# Designing an antibody Fv against a DUF1127 domain-containing protein

The target is a DUF1127 domain-containing protein from unclassified Alphaproteobacteria.

Target sequence: MSIATRIAHEIPSALAVAKEVMASVSGFFSAFSRANSAAHAYDRLNHLSDAQLAARGLSREMLGEYISDMYLTD

Starting Fv: VH: EVQLVESGGGLVQPGGSLRLSCAASGFIVRRRGIHWVRQAPGKGLEWVAYIYARAGTTSYADSVKGRFTISADTSKNTAYLQMNSLRAEDTAVYYCAREDGYLDYDDDGEVVPVLEYWGQGTLVTVSS VL: DIQMTQSPSSLSASVGDRVTITCRASQSIGSDLAWYQQKPGKAPKLLIYSASTLQSGVPSRFSGSRSGTDFTLTISSLQPEDFATYYCQQSFIVPYTFGQGTKVEIK

Structure prediction before any mutation:
């Protein structure tokens, strides 16, 4: 049994590999997009005064967890 | 997959108390804002209360302040609305809803809390 | 508290009509306004958030717009399944008040 034959049997088909790569890439860009949105959301809320946050039903202490829970979880 | 189920409604006399439950599945209650919204028979929607349990943050409508308390039990993945000193005007279908945030990608992008997932509602009747 | 005033309180229209519902905030709320549809015996359903952004799965005949503190929900071509009551809600400051609702009836 040649080394080339053993390697070919252990490599997934090009279509299956392409599907896995595209799924991984799509998942990465979705996660990156959500992370970018979370950073912008945090920045905008963190620039508000404590009084402005309270009026919105928020507190500065909650912002990191709140944005993370809302944008960075599935 | 995301599901909210209210329970605990019923008939109660004025001045009485009830505790409503909002059992959640498909997400962790502690990590989301949970709202209560009520609707009197034949009337519109009225926002009642909000909790973000992870930070212990709560807010109430003026009509229920001092009488209603919103809480959450992380171990049961359930939010609660304790209603005391009930009045006839508290008669309503009570919904719980999960807050979701959306970002507008325009220049004024902002966290916009909205109520995307709702339970079926539970009826509270306050009658003498 | 921010008062949300909806108009009209009810309307009757025919299938295919363009329907417009307005909601006025008593003070500036930016674009922190959502529109909900509620059918009898059901929980409300989110249609539009941020004044004009269509929620996923909502037909494109629904649209929202803002002019200052005036907000508009438009149904470009009314369908039989659009018979419902519509509510606006502001989410700018607590308490997160709803409008009084607009009942849309099909002639």
């Amino acid at each position: 049994m040649s080394i080339a034959t053993r390697i070919a049997h252990e490599i997934p088909s090009a279509l299956a590999v392409a599907k896995e790569v595209m799924a991984s890439v799509s998942g990465f860009f979705s996660a990156f997009s959500r992370a970018n949105s979370a950073a912008h959301a945090y920045d905008r809320l963190n620039h508000l005064s404590d009084a402005q946050l309270a009026a919105r039903g928020l507190s500065r202490e909650m912002l990191g967890e709140y944005i993370s829970d809302m944008y960075l979880t599935d | 997959e995301v599901q909210l189920v209210e329970s605990g409604g019923g008939l109660v006399q004025p001045g009485g108390s009830l505790r409503l439950s909002c059992a959640a599945s498909g997400f962790i209650v502690r990590r989301r804002g949970i709202h209560w919204v009520r609707q009197a028979p034949g009337k519109g929607l009225e926002w009642v209360a909000y909790i973000y349990a992870r930070a212990g943050t709560t807010s109430y409508a003026d009509s229920v302040k001092g009488r209603f308390t919103i809480s959450a039990d992380t171990s049961k993945n359930t939010a609660y609305l304790q209603m005391n000193s009930l009045r006839a005007e508290d008669t309503a279908v009570y919904y719980c809803a999960r807050e979701d945030g959306y970002l507008d990608y325009d220049d004024d992008g902002e966290v916009v809390p909205v109520l995307e997932y709702w339970g079926q509602g539970t009826l509270v009747t306050v009658s003498s | 508290d921010i008062q949300m005033t909806q108009s009209p309180s009810s309307l009757s229209a025919s299938v295919g009509d363009r329907v417009t519902i307005t909601c006025r905030a008593s003070q500036s709320i930016g674009s922190d306004l959502a529109w909900y549809q509620q059918k009898p015996g059901k929980a409300p359903k989110l249609l539009i958030y941020s004044a004009s952004t269509l929620q996923s799965g909502v037909p494109s005949r629904f649209s929202g717009s803002r002019s200052g503190t005036d907000f508009t929900l438009t149904i470009s071509s009314l369908q039989p399944e659009d018979f419902a009551t519509y509510y606006c809600q502001q989410s700018f400051i607590v308490p997160y008040t709803f409008g009084q609702g607009t009942k849309v009836e099909i002639k």

All structures and binding outcomes here are computed predictions, not measurements.

## Mutant 1

Binder residues are labelled HC (heavy chain) or LC (light chain), target residues are unlabelled, and each chain is numbered sequentially.

In the starting baseline, HC Arg54 forms salt bridges with Glu65 and Asp69, HC Thr57 touches Met62, LC Ile93 touches Ala55, and LC Tyr96 hydrogen-bonds to the Arg56 backbone. Would you expect HC arginine 54 to lysine, HC threonine 57 to valine, LC isoleucine 93 to tryptophan and LC tyrosine 96 to phenylalanine to help engagement?

Result: No, they are predicted to hinder it greatly. No reliable bound structure emerges, so contacts cannot explain the loss.

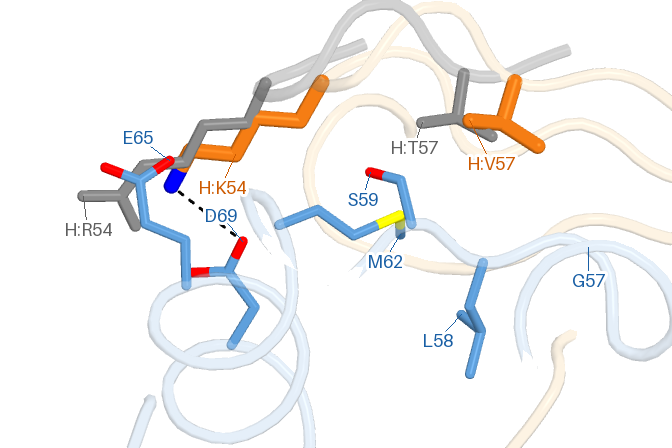
HC arginine 54 to lysine and HC threonine 57 to valine near Met62, Glu65 and Asp69, with old side chains gray, new ones orange and target residues blue. Dashes in these pictures mark polar contacts in a single prediction; the discussion ignores those that don't recur across predictions.

## Mutant 2

Consider LC aspartate 32 to phenylalanine, where the aspartate only grazes Arg56. Does it raise, lower or preserve binding?

Result: It raises predicted binding and becomes the baseline. The ring rests against Arg56, and HC Glu110 gains a salt bridge to Arg44. An aromatic face probably suits arginine's flat, charged group better than a carboxylate that hardly reaches it.

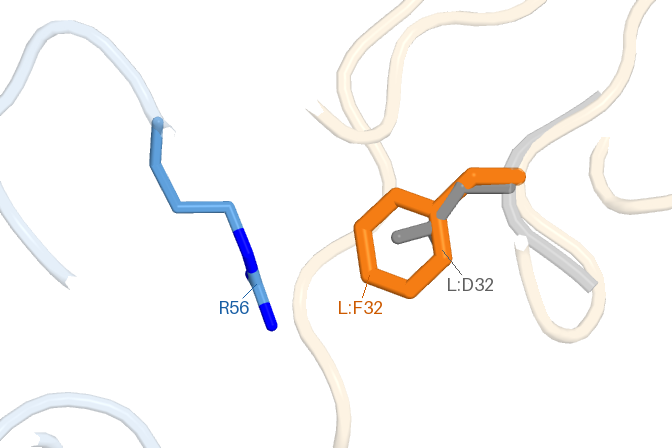
LC aspartate 32 to phenylalanine beside Arg56.

## Mutant 3

HC Gly33 has no steady contact, HC Gly101 brushes Met70 and Tyr71, and HC Glu110 pairs with Arg44. Will HC glycine 33 to valine, HC glycine 101 to valine and HC glutamate 110 to aspartate make binding worse?

Result: No, predicted binding is better, and all three carry forward. HC Val33 meets Tyr66, HC Val101 covers Met70 and Tyr71, and HC Asp110 bridges Arg44 and Arg56. Added nonpolar packing and charge pairing may outweigh the loss of some Met62 packing and the Glu65 salt bridge, though no mutation is tested alone.

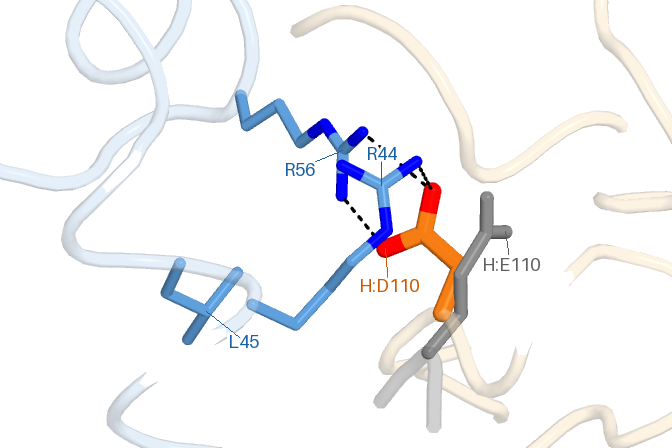
HC glutamate 110 to aspartate among Arg44, Leu45 and Arg56.

## Mutant 4

HC Tyr52 lies against Met62 and Tyr66, hydrogen-bonding to Asp69 and the backbones of Glu65 and Tyr66. Would the HC tyrosine 52 to lysine mutant outcompete the baseline?

Result: No, it is predicted to lose. Lysine keeps only the Met62 contact, and HC Val33 comes away from Tyr66. A positive charge near acidic residues apparently cannot replace the ring and hydroxyl.

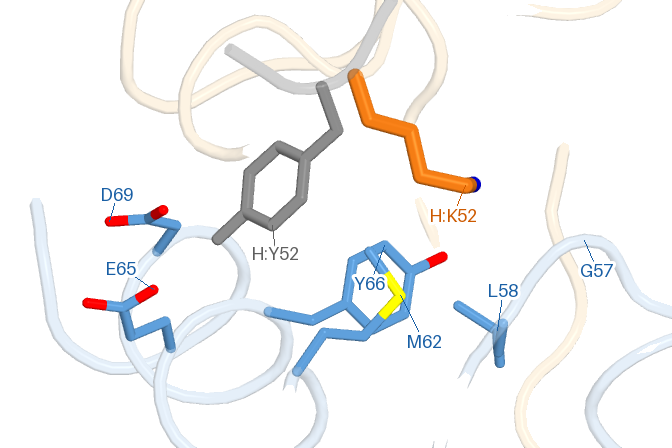
HC tyrosine 52 to lysine near Met62, Glu65, Tyr66 and Asp69.

## Mutant 5

HC Tyr52 bonds to the helix around Tyr66, HC Asp110 pairs with Arg44 and Arg56, and LC Val94 shares a backbone hydrogen bond with Ala55. What is the outcome of HC tyrosine 52 to phenylalanine, HC aspartate 110 to phenylalanine and LC valine 94 to tyrosine?

Result: A large reduction in predicted binding. All the new rings find packing, and the Ala55 bond survives, but the HC 52 hydrogen bonds and HC 110 salt bridges vanish. Bulk seems a poor substitute for these polar links.

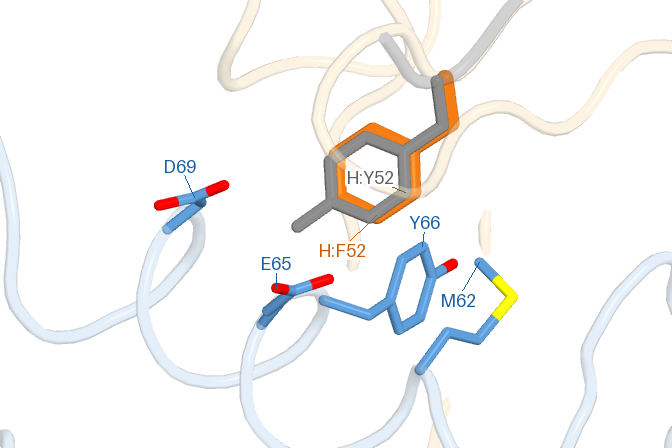
HC tyrosine 52 to phenylalanine near Met62, Glu65, Tyr66 and Asp69.

## Mutant 6

HC Arg54 leans on Glu65 and forms a salt bridge with Asp69. Would you expect HC arginine 54 to glutamine to help engagement?

Result: No, predicted engagement is about the same, so the baseline stays. Glutamine touches Glu65 but gives up Asp69, suggesting that this salt bridge adds little.

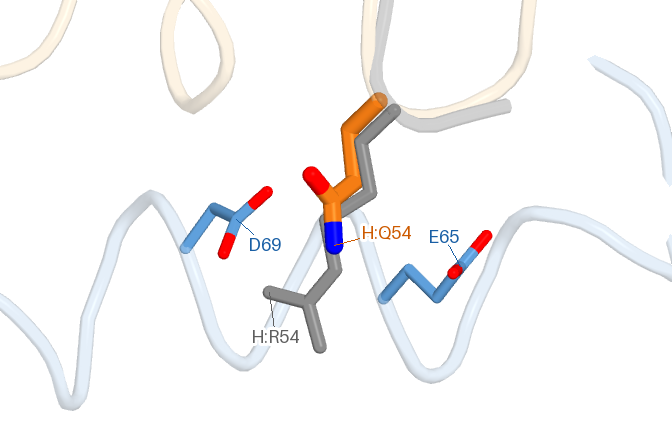
HC arginine 54 to glutamine beside Glu65 and Asp69.

## Mutant 7

HC Arg32 contacts Met70, HC Tyr52 the Tyr66 helix, LC Phe32 Arg56, and LC Val94 Ala55. Consider HC arginine 32 to tyrosine, HC tyrosine 52 to arginine, LC phenylalanine 32 to tryptophan and LC valine 94 to threonine. Do they raise, lower or preserve binding?

Result: They sharply lower predicted binding, and the Fv cannot be placed with confidence. Losing HC Tyr52 may contribute, as mutant 4 suggests.

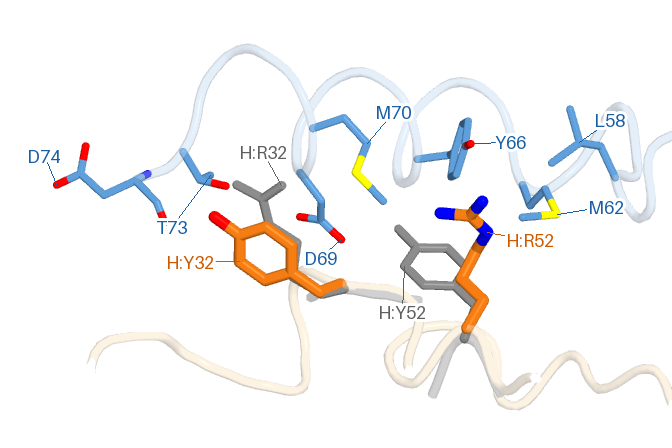
HC tyrosine 52 to arginine and HC arginine 32 to tyrosine, laid onto the baseline pose near Tyr66, Asp69 and Met70.

## Mutant 8

HC Arg32, HC Tyr52 and HC Arg54 line the stretch from Met62 to Met70, while HC Val111 sits against Ala41 and Leu45. Will HC arginine 32 to isoleucine, HC tyrosine 52 to isoleucine, HC arginine 54 to histidine and HC valine 111 to serine make binding worse?

Result: Yes, far worse in the prediction, with no dependable pose. Removing the tyrosine's hydrogen bonds and the valine's nonpolar surface could weaken separate patches at once.

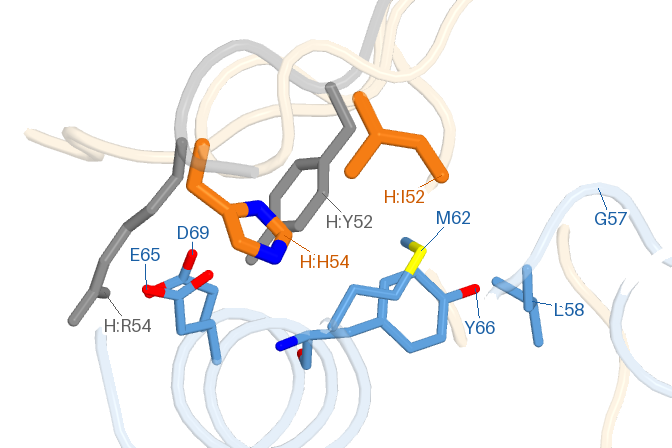
HC tyrosine 52 to isoleucine and HC arginine 54 to histidine, laid onto the baseline pose near Glu65, Tyr66 and Asp69.

## Mutant 9

The backbone of HC Gly109 hydrogen-bonds to His40. Would the HC glycine 109 to alanine mutant outcompete the baseline?

Result: Plausibly not; they are modelled as evenly matched, and glycine stays. Alanine loses the His40 bond and only skims Arg44, so that bond looks dispensable.

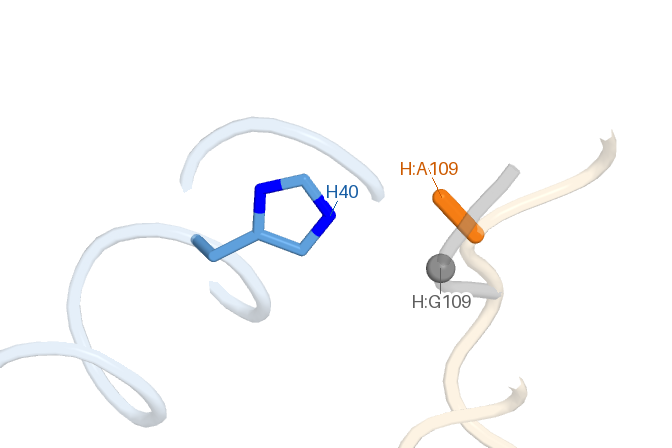
HC glycine 109 to alanine beside His40.

## Mutant 10

HC Arg31 rests on Asp69. What is the binding outcome of HC arginine 31 to lysine?

Result: No meaningful predicted shift, and arginine stays. Lysine keeps the charge and the contact, although HC Arg54 stops packing against Asp69. Arginine's particular shape seems unnecessary at HC 31.

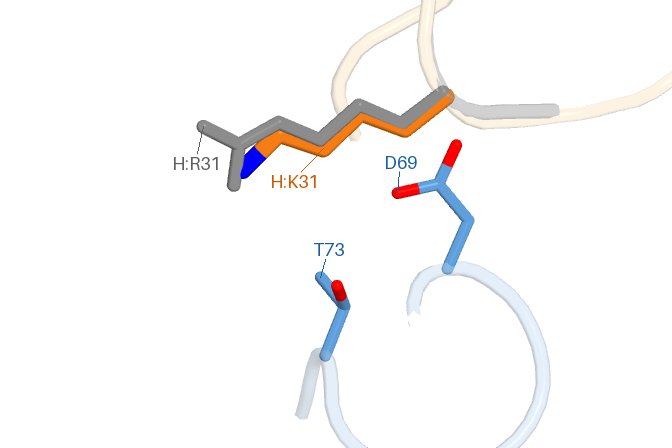
HC arginine 31 to lysine near Asp69 and Thr73.

## Mutant 11

HC Arg32 touches Met70, and LC Phe92 touches Arg56. HC Tyr50 hydrogen-bonds to the Gly57 backbone, and HC Glu99 to Tyr66. Would you expect HC arginine 32 to lysine, HC tyrosine 50 to phenylalanine, HC glutamate 99 to glycine and LC phenylalanine 92 to leucine to help?

Result: No, they are predicted to hinder engagement severely. Those hydrogen bonds disappear, LC Leu92 scarcely reaches Arg56, and HC Asp110 loses its Arg56 salt bridge. A new bond from HC Lys32 to the Asp69 backbone apparently cannot compensate.

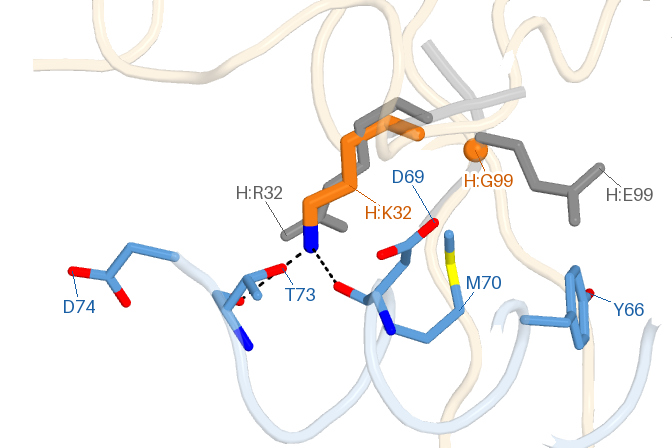
HC arginine 32 to lysine and HC glutamate 99 to glycine near Tyr66, Asp69 and Met70.

## Mutant 12

Consider HC arginine 31 to serine, shortening a side chain that lies against Asp69. Does it raise, lower or preserve binding?

Result: It preserves predicted binding, and the baseline stands. Serine still touches Asp69, and HC Tyr52 adds packing there. Neither length nor positive charge appears essential at HC 31.

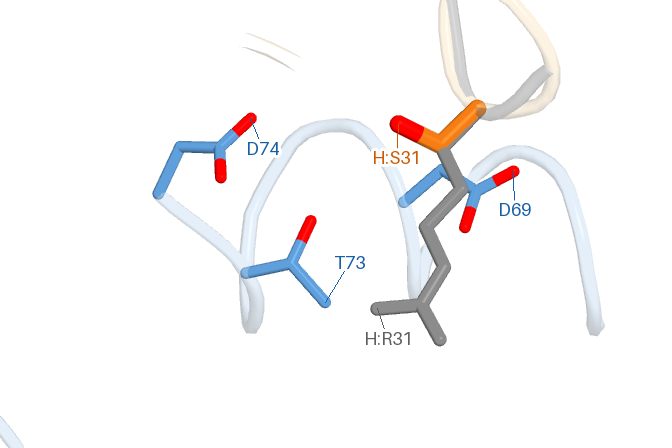
HC arginine 31 to serine near Asp69, Thr73 and Asp74.

## Mutant 13

HC Arg54 pairs with Asp69, and HC Leu103 contacts Ser37, His40, Ala41 and Tyr71. HC Asp108 grazes His40 and Arg44, while LC Tyr96 now lacks a steady partner. Will HC arginine 54 to glutamine, HC leucine 103 to serine, HC aspartate 108 to asparagine and LC tyrosine 96 to serine make binding worse?

Result: No, predicted binding improves, making this the baseline. HC Ser103 hydrogen-bonds to Tyr71, while HC Asn108 and LC Ser96 make little or no contact. Elsewhere, HC Arg32 bonds to the Thr73 backbone, HC Ala55 and HC Thr57 regain Met62, and HC Val33 leaves Tyr66. Since HC Gln54 alone is neutral, the gain probably involves the other mutations, whose effects cannot be separated.

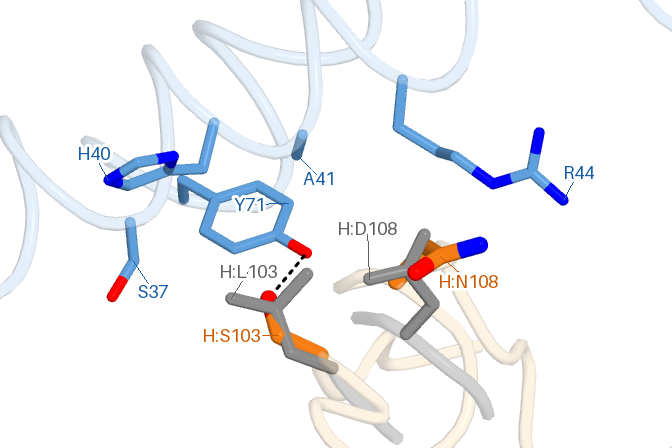
HC leucine 103 to serine and HC aspartate 108 to asparagine near Ser37, His40, Arg44 and Tyr71.

## Mutant 14

HC Gln54 touches Glu65. Would the HC glutamine 54 to alanine mutant outcompete the baseline?

Result: Plausibly not; predicted binding is similar, and glutamine stays. Alanine still reaches Glu65, though HC Thr57 slips off Met62. Modest packing may be all HC 54 needs.

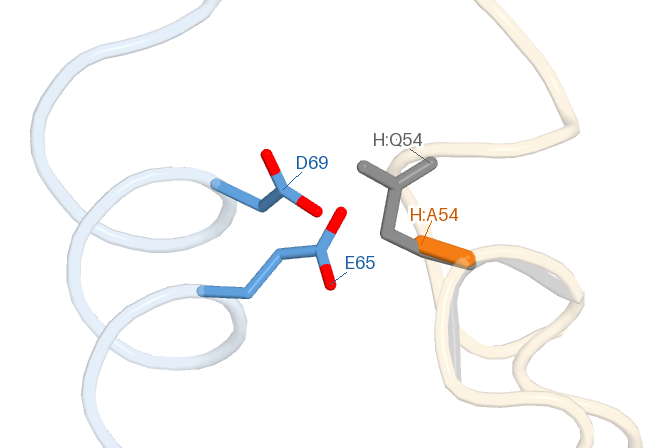
HC glutamine 54 to alanine beside Glu65 and Asp69.

## Mutant 15

HC Val111 nestles against Ala41 and Leu45. What is the binding outcome of HC valine 111 to isoleucine?

Result: A predicted reduction. Isoleucine keeps the same partners, while HC Glu99 loses its packing against Met70. The extra carbon may crowd a snug site, but the contacts do not clearly explain the drop.

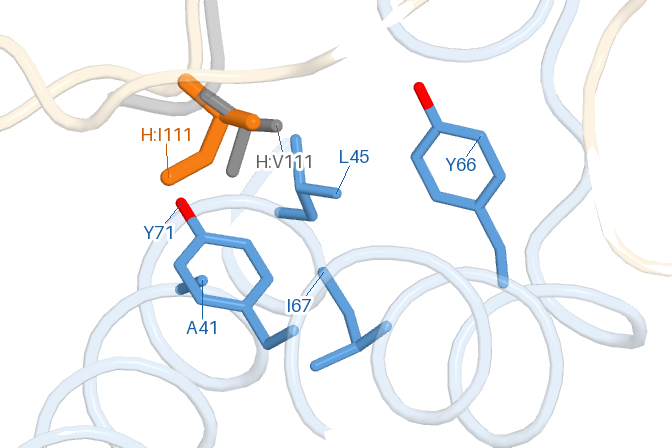
HC valine 111 to isoleucine among Ala41, Leu45, Tyr66, Ile67 and Tyr71.

## Mutant 16

HC Arg31 touches Asp69, HC Gln54 touches Glu65, HC Asp110 bridges Arg44 and Arg56, and LC Phe32 lies against Arg56. Would you expect HC arginine 31 to tyrosine, HC glutamine 54 to glutamate, HC aspartate 110 to glutamate and LC phenylalanine 32 to leucine to help?

Result: No, predicted engagement falls steeply, leaving no trustworthy structure. Repulsion of HC Glu54 by Glu65 and Asp69, or a looser hold on Arg56, could contribute.

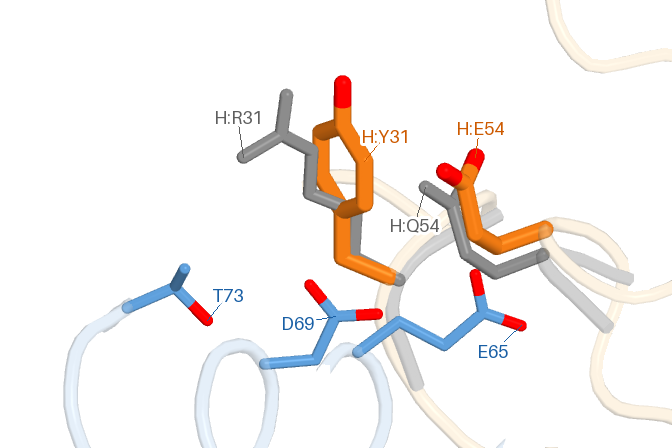
HC arginine 31 to tyrosine and HC glutamine 54 to glutamate, laid onto the baseline pose near Glu65, Asp69 and Thr73.

## What this target wants

The best design is mutant 13, which also carries the mutations of mutants 2 and 3. It is predicted to bind far better than the start, with a confidently modelled interface.

Final Fv: VH: EVQLVESGGGLVQPGGSLRLSCAASGFIVRRRVIHWVRQAPGKGLEWVAYIYAQAGTTSYADSVKGRFTISADTSKNTAYLQMNSLRAEDTAVYYCAREDVYSDYDDNGDVVPVLEYWGQGTLVTVSS VL: DIQMTQSPSSLSASVGDRVTITCRASQSIGSFLAWYQQKPGKAPKLLIYSASTLQSGVPSRFSGSRSGTDFTLTISSLQPEDFATYYCQQSFIVPSTFGQGTKVEIK

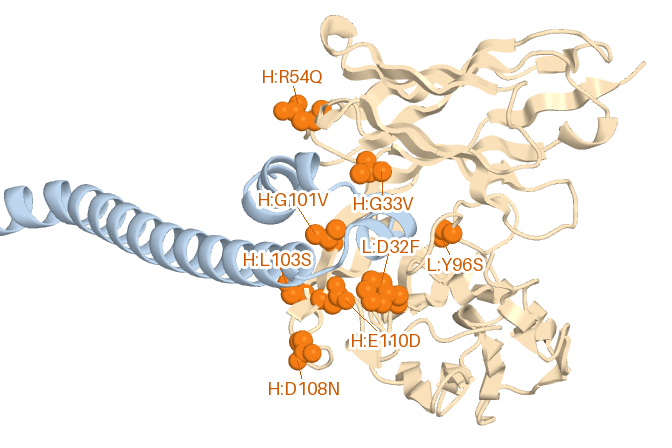
The final complex, with the target pale blue, the binder pale orange and side chains that differ from the start as orange spheres.

Around the target's Arg44 and Arg56, the predictions favor a short acid at HC 110, with aromatic rings at LC 32 and LC 92 against Arg56. Along the helix from Met62 to Tyr71, they favor tyrosine at HC 52 for both packing and hydrogen bonds. Compact nonpolar valines suit HC 101, against Met70 and Tyr71, and HC 111, against Ala41 and Leu45.

The favored design also makes hydrogen bonds through HC Arg32, HC Tyr50, HC Glu99 and HC Ser103, although these positions are tested only in groups. HC 31 tolerates lysine or serine, and HC 54 accepts arginine, glutamine or alanine.

The predictions argue most directly against replacing HC Tyr52 or enlarging HC Val111 to isoleucine. More tentatively, they disfavor trading salt bridges for bulk or placing an acid beside Glu65 and Asp69.